The target is a DUF1508 domain-containing protein.

Target sequence: MAVARFQIYRSSASGVTWRFLSANNRSLGQAVGGFPSVDACARAVAELRESLVNSTPALSRDTQLWSWRLRLGGTDLVVSSRRYHRRVQAQYACRSFLDLVGPAPVAAVEHF

Starting minibinder sequence: SNNFEFDYDEILQDFLSDEELSFEDTIRELEEMIDDVKANLRAMGGDDPELQQFLAMLYAIMEEVIRHHRAQQ

All structures and outcomes here are computed predictions about the interface, not measurements.

The first variant puts leucine in place of Phe4 and histidine in place of Phe6, in the binder's N-terminal loop. Phe4 rests on the target's Pro57 and Cys94, and Phe6 on its Val88, Gln91 and Tyr92. With these replacements built in, the target is predicted to find the binder a looser partner. Neither new residue holds a steady contact, suggesting that one or both phenyl rings anchor the loop. The starting design remains the parent sequence, which changes only when a variant improves on it.

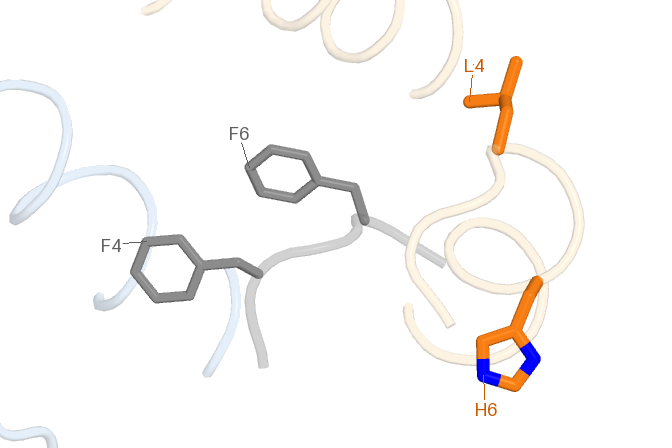
Leucine in place of Phe4 and histidine in place of Phe6, with the old binder overlaid on the new pose; old side chains are gray, new ones orange, and target residues, too distant to appear here, blue. Dashes in these pictures mark polar contacts in a single prediction; only those that persist from model to model count as bonds in the text.

Next comes glutamine in place of Glu29, a helix 2 residue that forms a salt bridge with target Arg86 and a hydrogen bond with target Gln89. Against the parent sequence, predicted binding is equivalent. Glutamine still lies against Arg86 and hydrogen-bonds to it, so the negative charge seems dispensable.

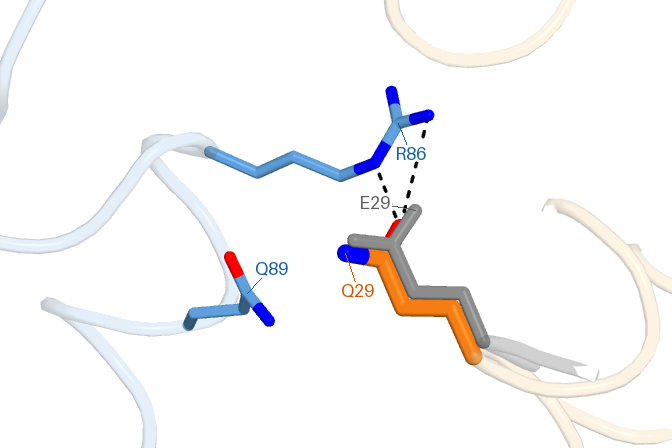
Glutamine in place of Glu29, with target Arg86 and Gln89.

This variant combines valine in place of Phe6, tyrosine in place of Asp14 in helix 1, and threonine in place of Glu29. Phe6 covers the patch around target Val88, while both acids pair with target Arg86. The bottom line is far poorer predicted binding. The binder cannot be placed reliably, so no contact or single replacement can be blamed.

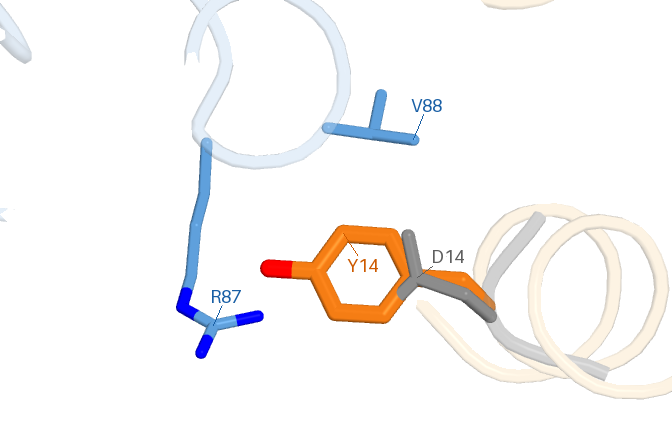
Tyrosine in place of Asp14, with target Arg87 and Val88 and the old binder overlaid on the new pose.

Leucine in place of Glu5 alters a loop residue that makes a backbone hydrogen bond to target Gln91. I'd call it neutral for predicted binding. The bond persists, presumably because it does not depend on this side chain.

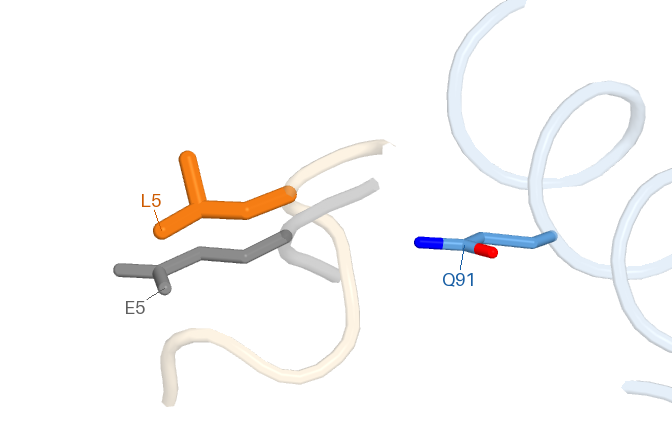
Leucine in place of Glu5, with target Gln91.

Tyrosine in place of Val37 changes a helix 2 residue that sits against target Tyr92. With it applied, binding is expected to be greatly reduced. No trustworthy arrangement of the complex emerges, so crowding by the larger ring is only a guess.

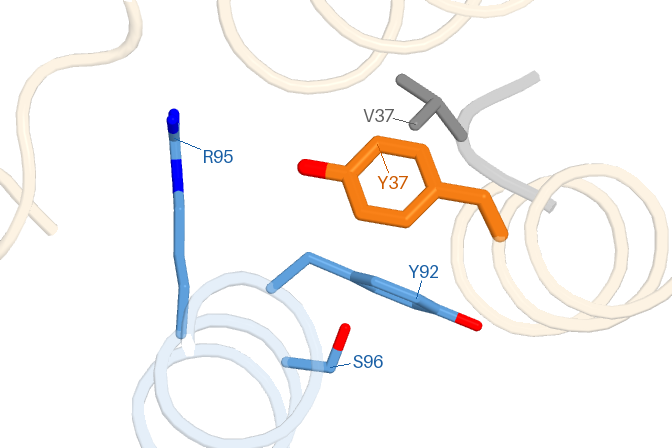
Tyrosine in place of Val37, with target Tyr92, Arg95 and Ser96.

Now methionine goes in place of Phe6, the ring lying across target Val88, Gln91 and Tyr92. Introduced alone into the parent sequence, it produces a large loss in computed binding. Methionine reaches Val88 and Gln91 but misses Tyr92, and binder Glu5 loses its backbone hydrogen bond. Hydrophobicity alone apparently cannot stand in for the broad, flat phenyl ring.

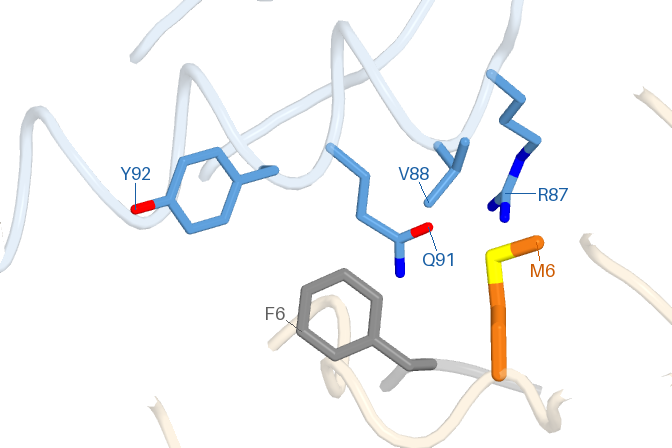
Methionine in place of Phe6, with target Arg87, Val88, Gln91 and Tyr92.

Valine in place of Phe6 returns at that same patch, now with aspartate in place of Glu50, a helix 3 residue that pairs with target Arg95. The target is predicted to hold this variant more loosely. Val6 has no stable contact and Asp50 only grazes Arg95, probably because both are too short. Binder Phe4 picks up target Tyr92, which might explain why the loss is smaller than with methionine.

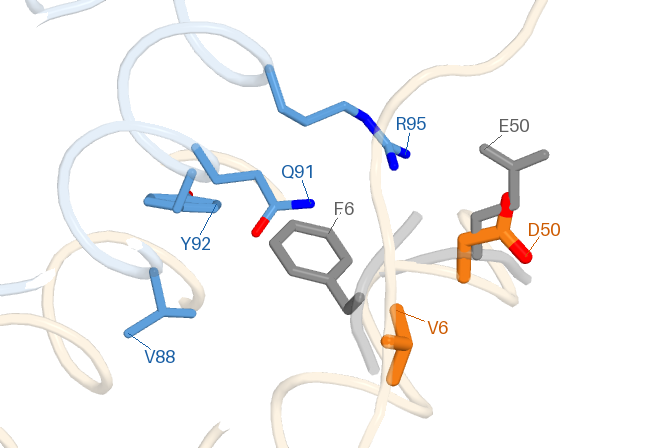
Valine in place of Phe6 and aspartate in place of Glu50, with target Val88, Gln91, Tyr92 and Arg95.

The next variant has asparagine in place of Leu21, a loop residue that only brushes target Arg86, and methionine in place of Glu29, the partner of target Arg86 and Gln89. Compared with the parent sequence, modelled binding is better. Met29 lies along target His85, Arg86 and Gln89, while Asn21 stays marginal. Binder Phe15 gains target Val88 and binder Glu32 pairs with target Arg26, although binder Asp36 loses a backbone hydrogen bond to target Tyr92. Methionine's fit against the carbon-rich parts of polar side chains is a plausible cause, but neither replacement is tested alone. Both are carried forward.

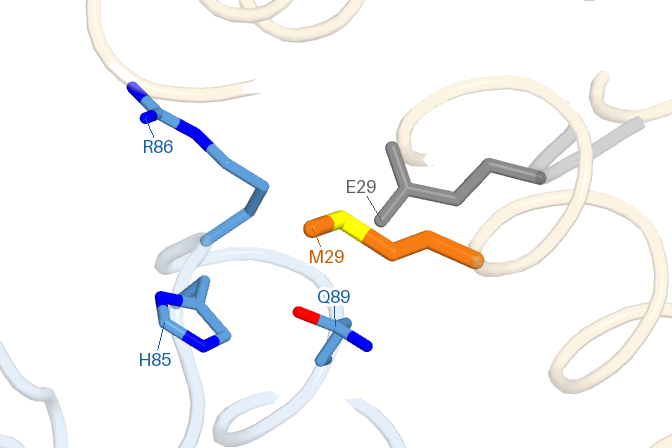
Methionine in place of Glu29, with target His85, Arg86 and Gln89.

Leucine in place of Met44 changes a helix 2 residue that leans on target Asp99. The upshot is that predicted binding is unaffected. Leucine scarcely reaches Asp99, which suggests this contact contributes little, and Met44 stays.

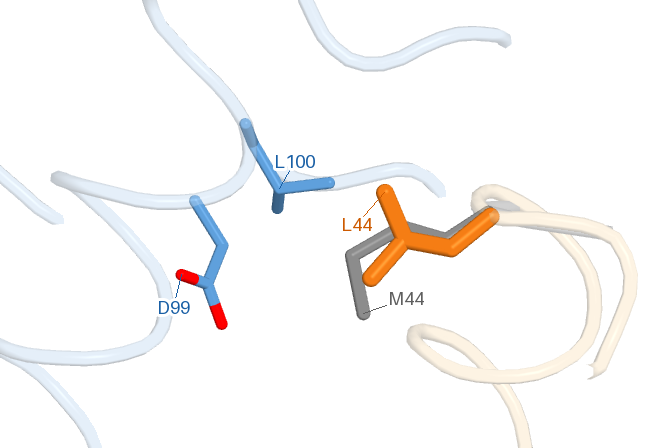
Leucine in place of Met44, with target Asp99 and Leu100.

Asparagine in place of Glu50 revisits the salt bridge to target Arg95. I'd call this one a loser for predicted binding, by a wide margin. Asn50 hardly meets Arg95, binder Asp48 also loses its bridge to that arginine, and binder Glu32 gives up contacts with target Arg26 and Arg82. Taken with the aspartate variant, this suggests that the position needs both charge and reach.

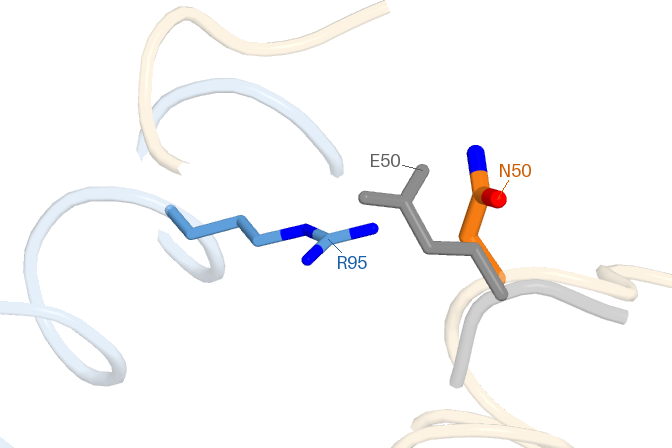
Asparagine in place of Glu50, with target Arg95.

Histidine in place of Asn40 alters a helix 2 residue that hydrogen-bonds to target Tyr92 and Ser96. With this replacement, binding is expected to be enhanced. His40 hydrogen-bonds to target Tyr92 and Asp99 and nestles against both, as well as Ser96 and Leu100. Binder Met33 now touches Tyr92, and binder Asp36 recovers its backbone bond there. The imidazole probably suits this partly polar stretch of helix by adding packing surface while still offering hydrogen bonds. His40 joins the parent sequence.

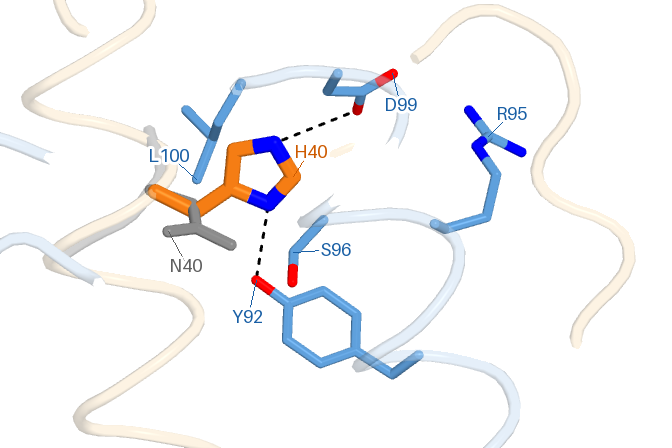
Histidine in place of Asn40, with target Tyr92, Arg95, Ser96, Asp99 and Leu100.

One replacement now falls in each binder helix: leucine in place of Ile11, isoleucine in place of Met33 and methionine in place of Phe54. All three original residues touch target Val88, with Met33 also on Gln89 and Tyr92, and Phe54 on Tyr92. Together, the replacements produce a large loss in predicted binding. Leu11 only skims the target, Ile33 keeps just Gln89, and Met54 just Tyr92. The close fit around Val88 seems to depend on shape, though the blame cannot be divided.

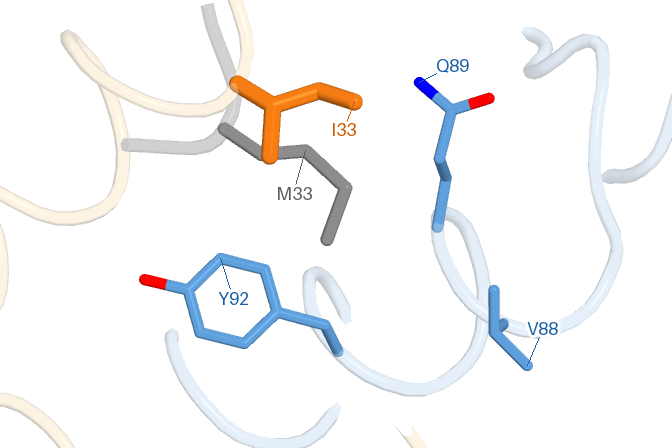
Isoleucine in place of Met33, with target Val88, Gln89 and Tyr92.

Leucine in place of Asp36 comes with glycine in place of Val37. Asp36 makes polar contacts with target Asn24, Arg26 and Tyr92, and Val37 rests on that tyrosine. If both are built in, the target is predicted to find an essentially unchanged partner. Leu36 settles against target Leu28, Tyr92, Ala93 and Ser96, while Gly37 nearly loses Tyr92. New hydrophobic packing may offset the lost contacts. Neither replacement is kept.

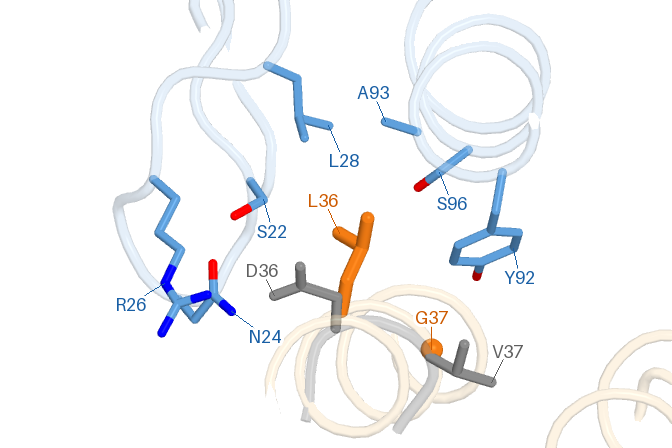
Leucine in place of Asp36 and glycine in place of Val37, with target residues including Asn24, Arg26, Leu28 and Tyr92.

Another variant carries glutamate in place of Asp18, arginine in place of Glu20 and glutamate in place of Met33. In the loop, Asp18 pairs with target Arg86 and Glu20 grazes target Gln64, while Met33 covers target Val88, Gln89 and Tyr92. Set against the parent sequence, computed binding is far worse. The docking is too uncertain to read contacts from. Burying a charge at position 33 could be costly, but the loop replacements may matter too.

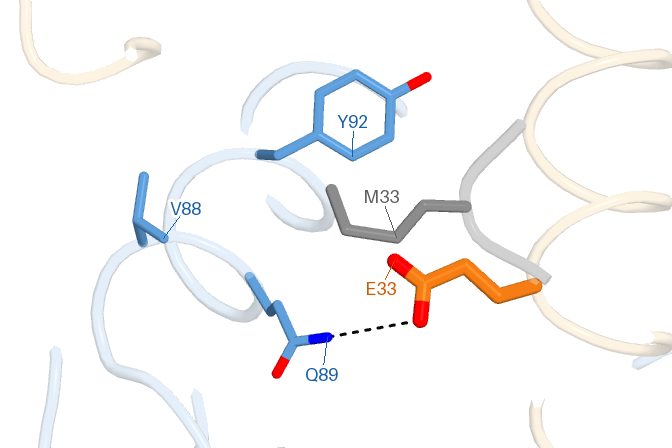
Glutamate in place of Met33, with target Val88, Gln89 and Tyr92.

Tyrosine in place of Phe4, which now rests on target Arg95, is paired with glutamine in place of Met33, over target Val88, Gln89 and Tyr92. The net result is much poorer predicted binding. Tyr4 keeps Arg95 and adds a hydrogen bond to target Asp99, but Gln33 retains only Gln89, and binder Phe15 and Met29 each lose some packing. I suspect the polar glutamine, although it is not tested alone.

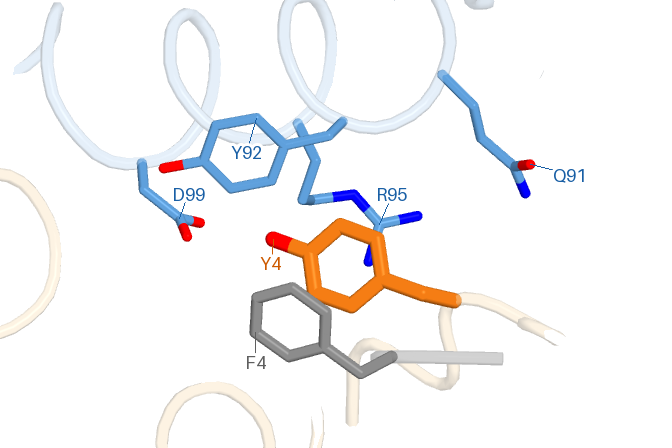
Tyrosine in place of Phe4, with target Gln91, Tyr92, Arg95 and Asp99.

Leucine in place of Phe6 and tryptophan in place of Met33 change two residues that share target Val88 and Tyr92. I'd call the pair a heavy loser for modelled binding. Leu6 holds only Val88. Trp33 keeps the methionine's partners, yet binder Ile11 and Phe15 come off Val88, and binder Met29 off target Arg86. The bulky indole may push its neighbours away, compounding the loss of the phenyl ring.

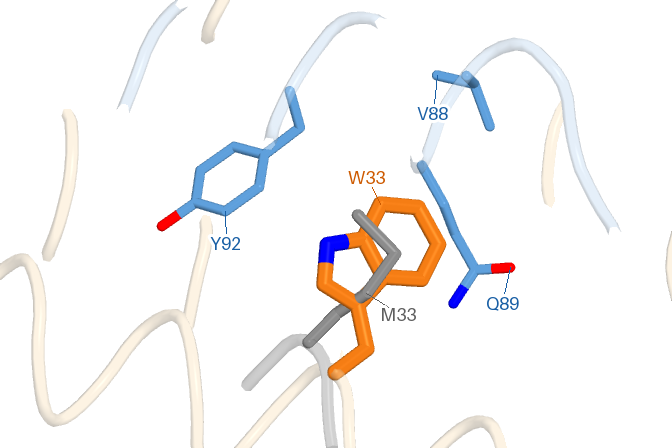
Tryptophan in place of Met33, with target Val88, Gln89 and Tyr92.

Methionine in place of Asn3 in the N-terminal loop is combined with valine in place of Ala39 in helix 2 and leucine in place of Gln52 in helix 3. In the parent sequence, Asn3 and Gln52 have no consistent target contact, and Ala39 just brushes target Ala23 and Asn24. These replacements produce a gain in predicted binding. Met3 lies against target Pro57, Leu59 and Cys94 and makes a backbone hydrogen bond to Gln91. Val39 meets target Met1, Ala23 and Asn24, binder Phe4 gains target Leu98, and Leu52 finds no steady partner. Added packing at positions 3 and 39 is the likeliest reason, though the effects are not separated. All three are kept.

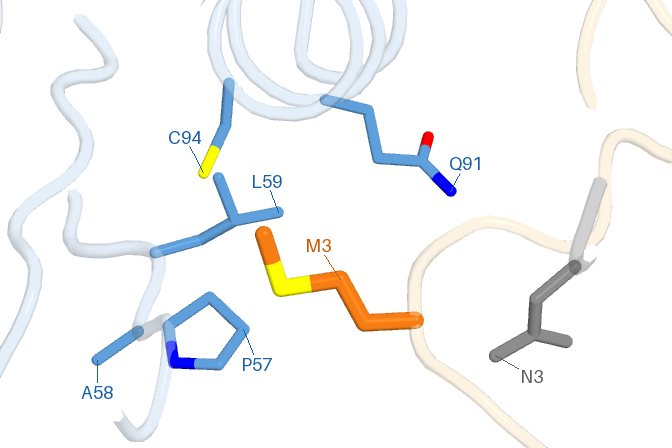
Methionine in place of Asn3, with target Pro57, Ala58, Leu59, Gln91 and Cys94 and the old binder overlaid on the new pose.

That variant is the best overall, carrying Met3, Asn21, Met29, Val39, His40 and Leu52. It is predicted to bind far better than the starting design, with a confidently modelled interface.

Final sequence: SNMFEFDYDEILQDFLSDEENSFEDTIRMLEEMIDDVKVHLRAMGGDDPELLQFLAMLYAIMEEVIRHHRAQQ

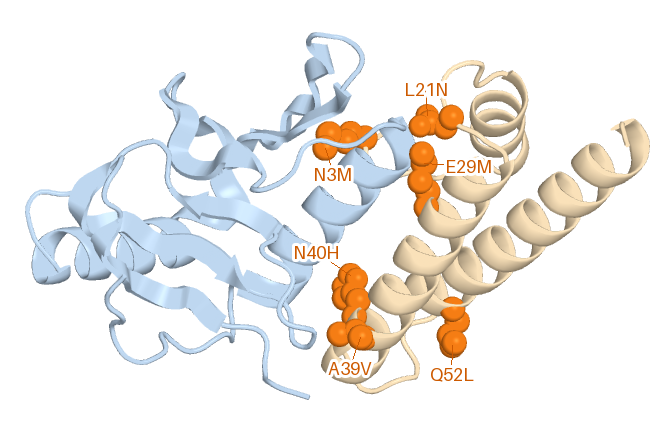
The whole final complex, with the target pale blue, the binder pale orange and the side chains that differ from the start as orange spheres.

For this target, the predictions favor a closely fitted hydrophobic cluster around its Val88 and Tyr92, built from binder Phe6, Ile11, Phe15, Met33, Val37 and Phe54. The evidence is most direct for phenylalanine at position 6, since Met33 is only ever replaced alongside other residues. Around that core, they favor acids facing the target's arginines, especially binder Glu50 at Arg95, with binder Asp14 and Asp18 at Arg86. They also favor a ring that both packs and hydrogen-bonds at binder position 40 and, on the evidence of combined replacements, nonpolar side chains at positions 3, 29 and 39. Binder positions 5 and 44 appear more tolerant. The changes to avoid are giving up the phenyl ring at 6, shortening and neutralizing the side chain at 50, placing a large aromatic at 37 and, probably, putting a polar, branched or bulky residue at 33.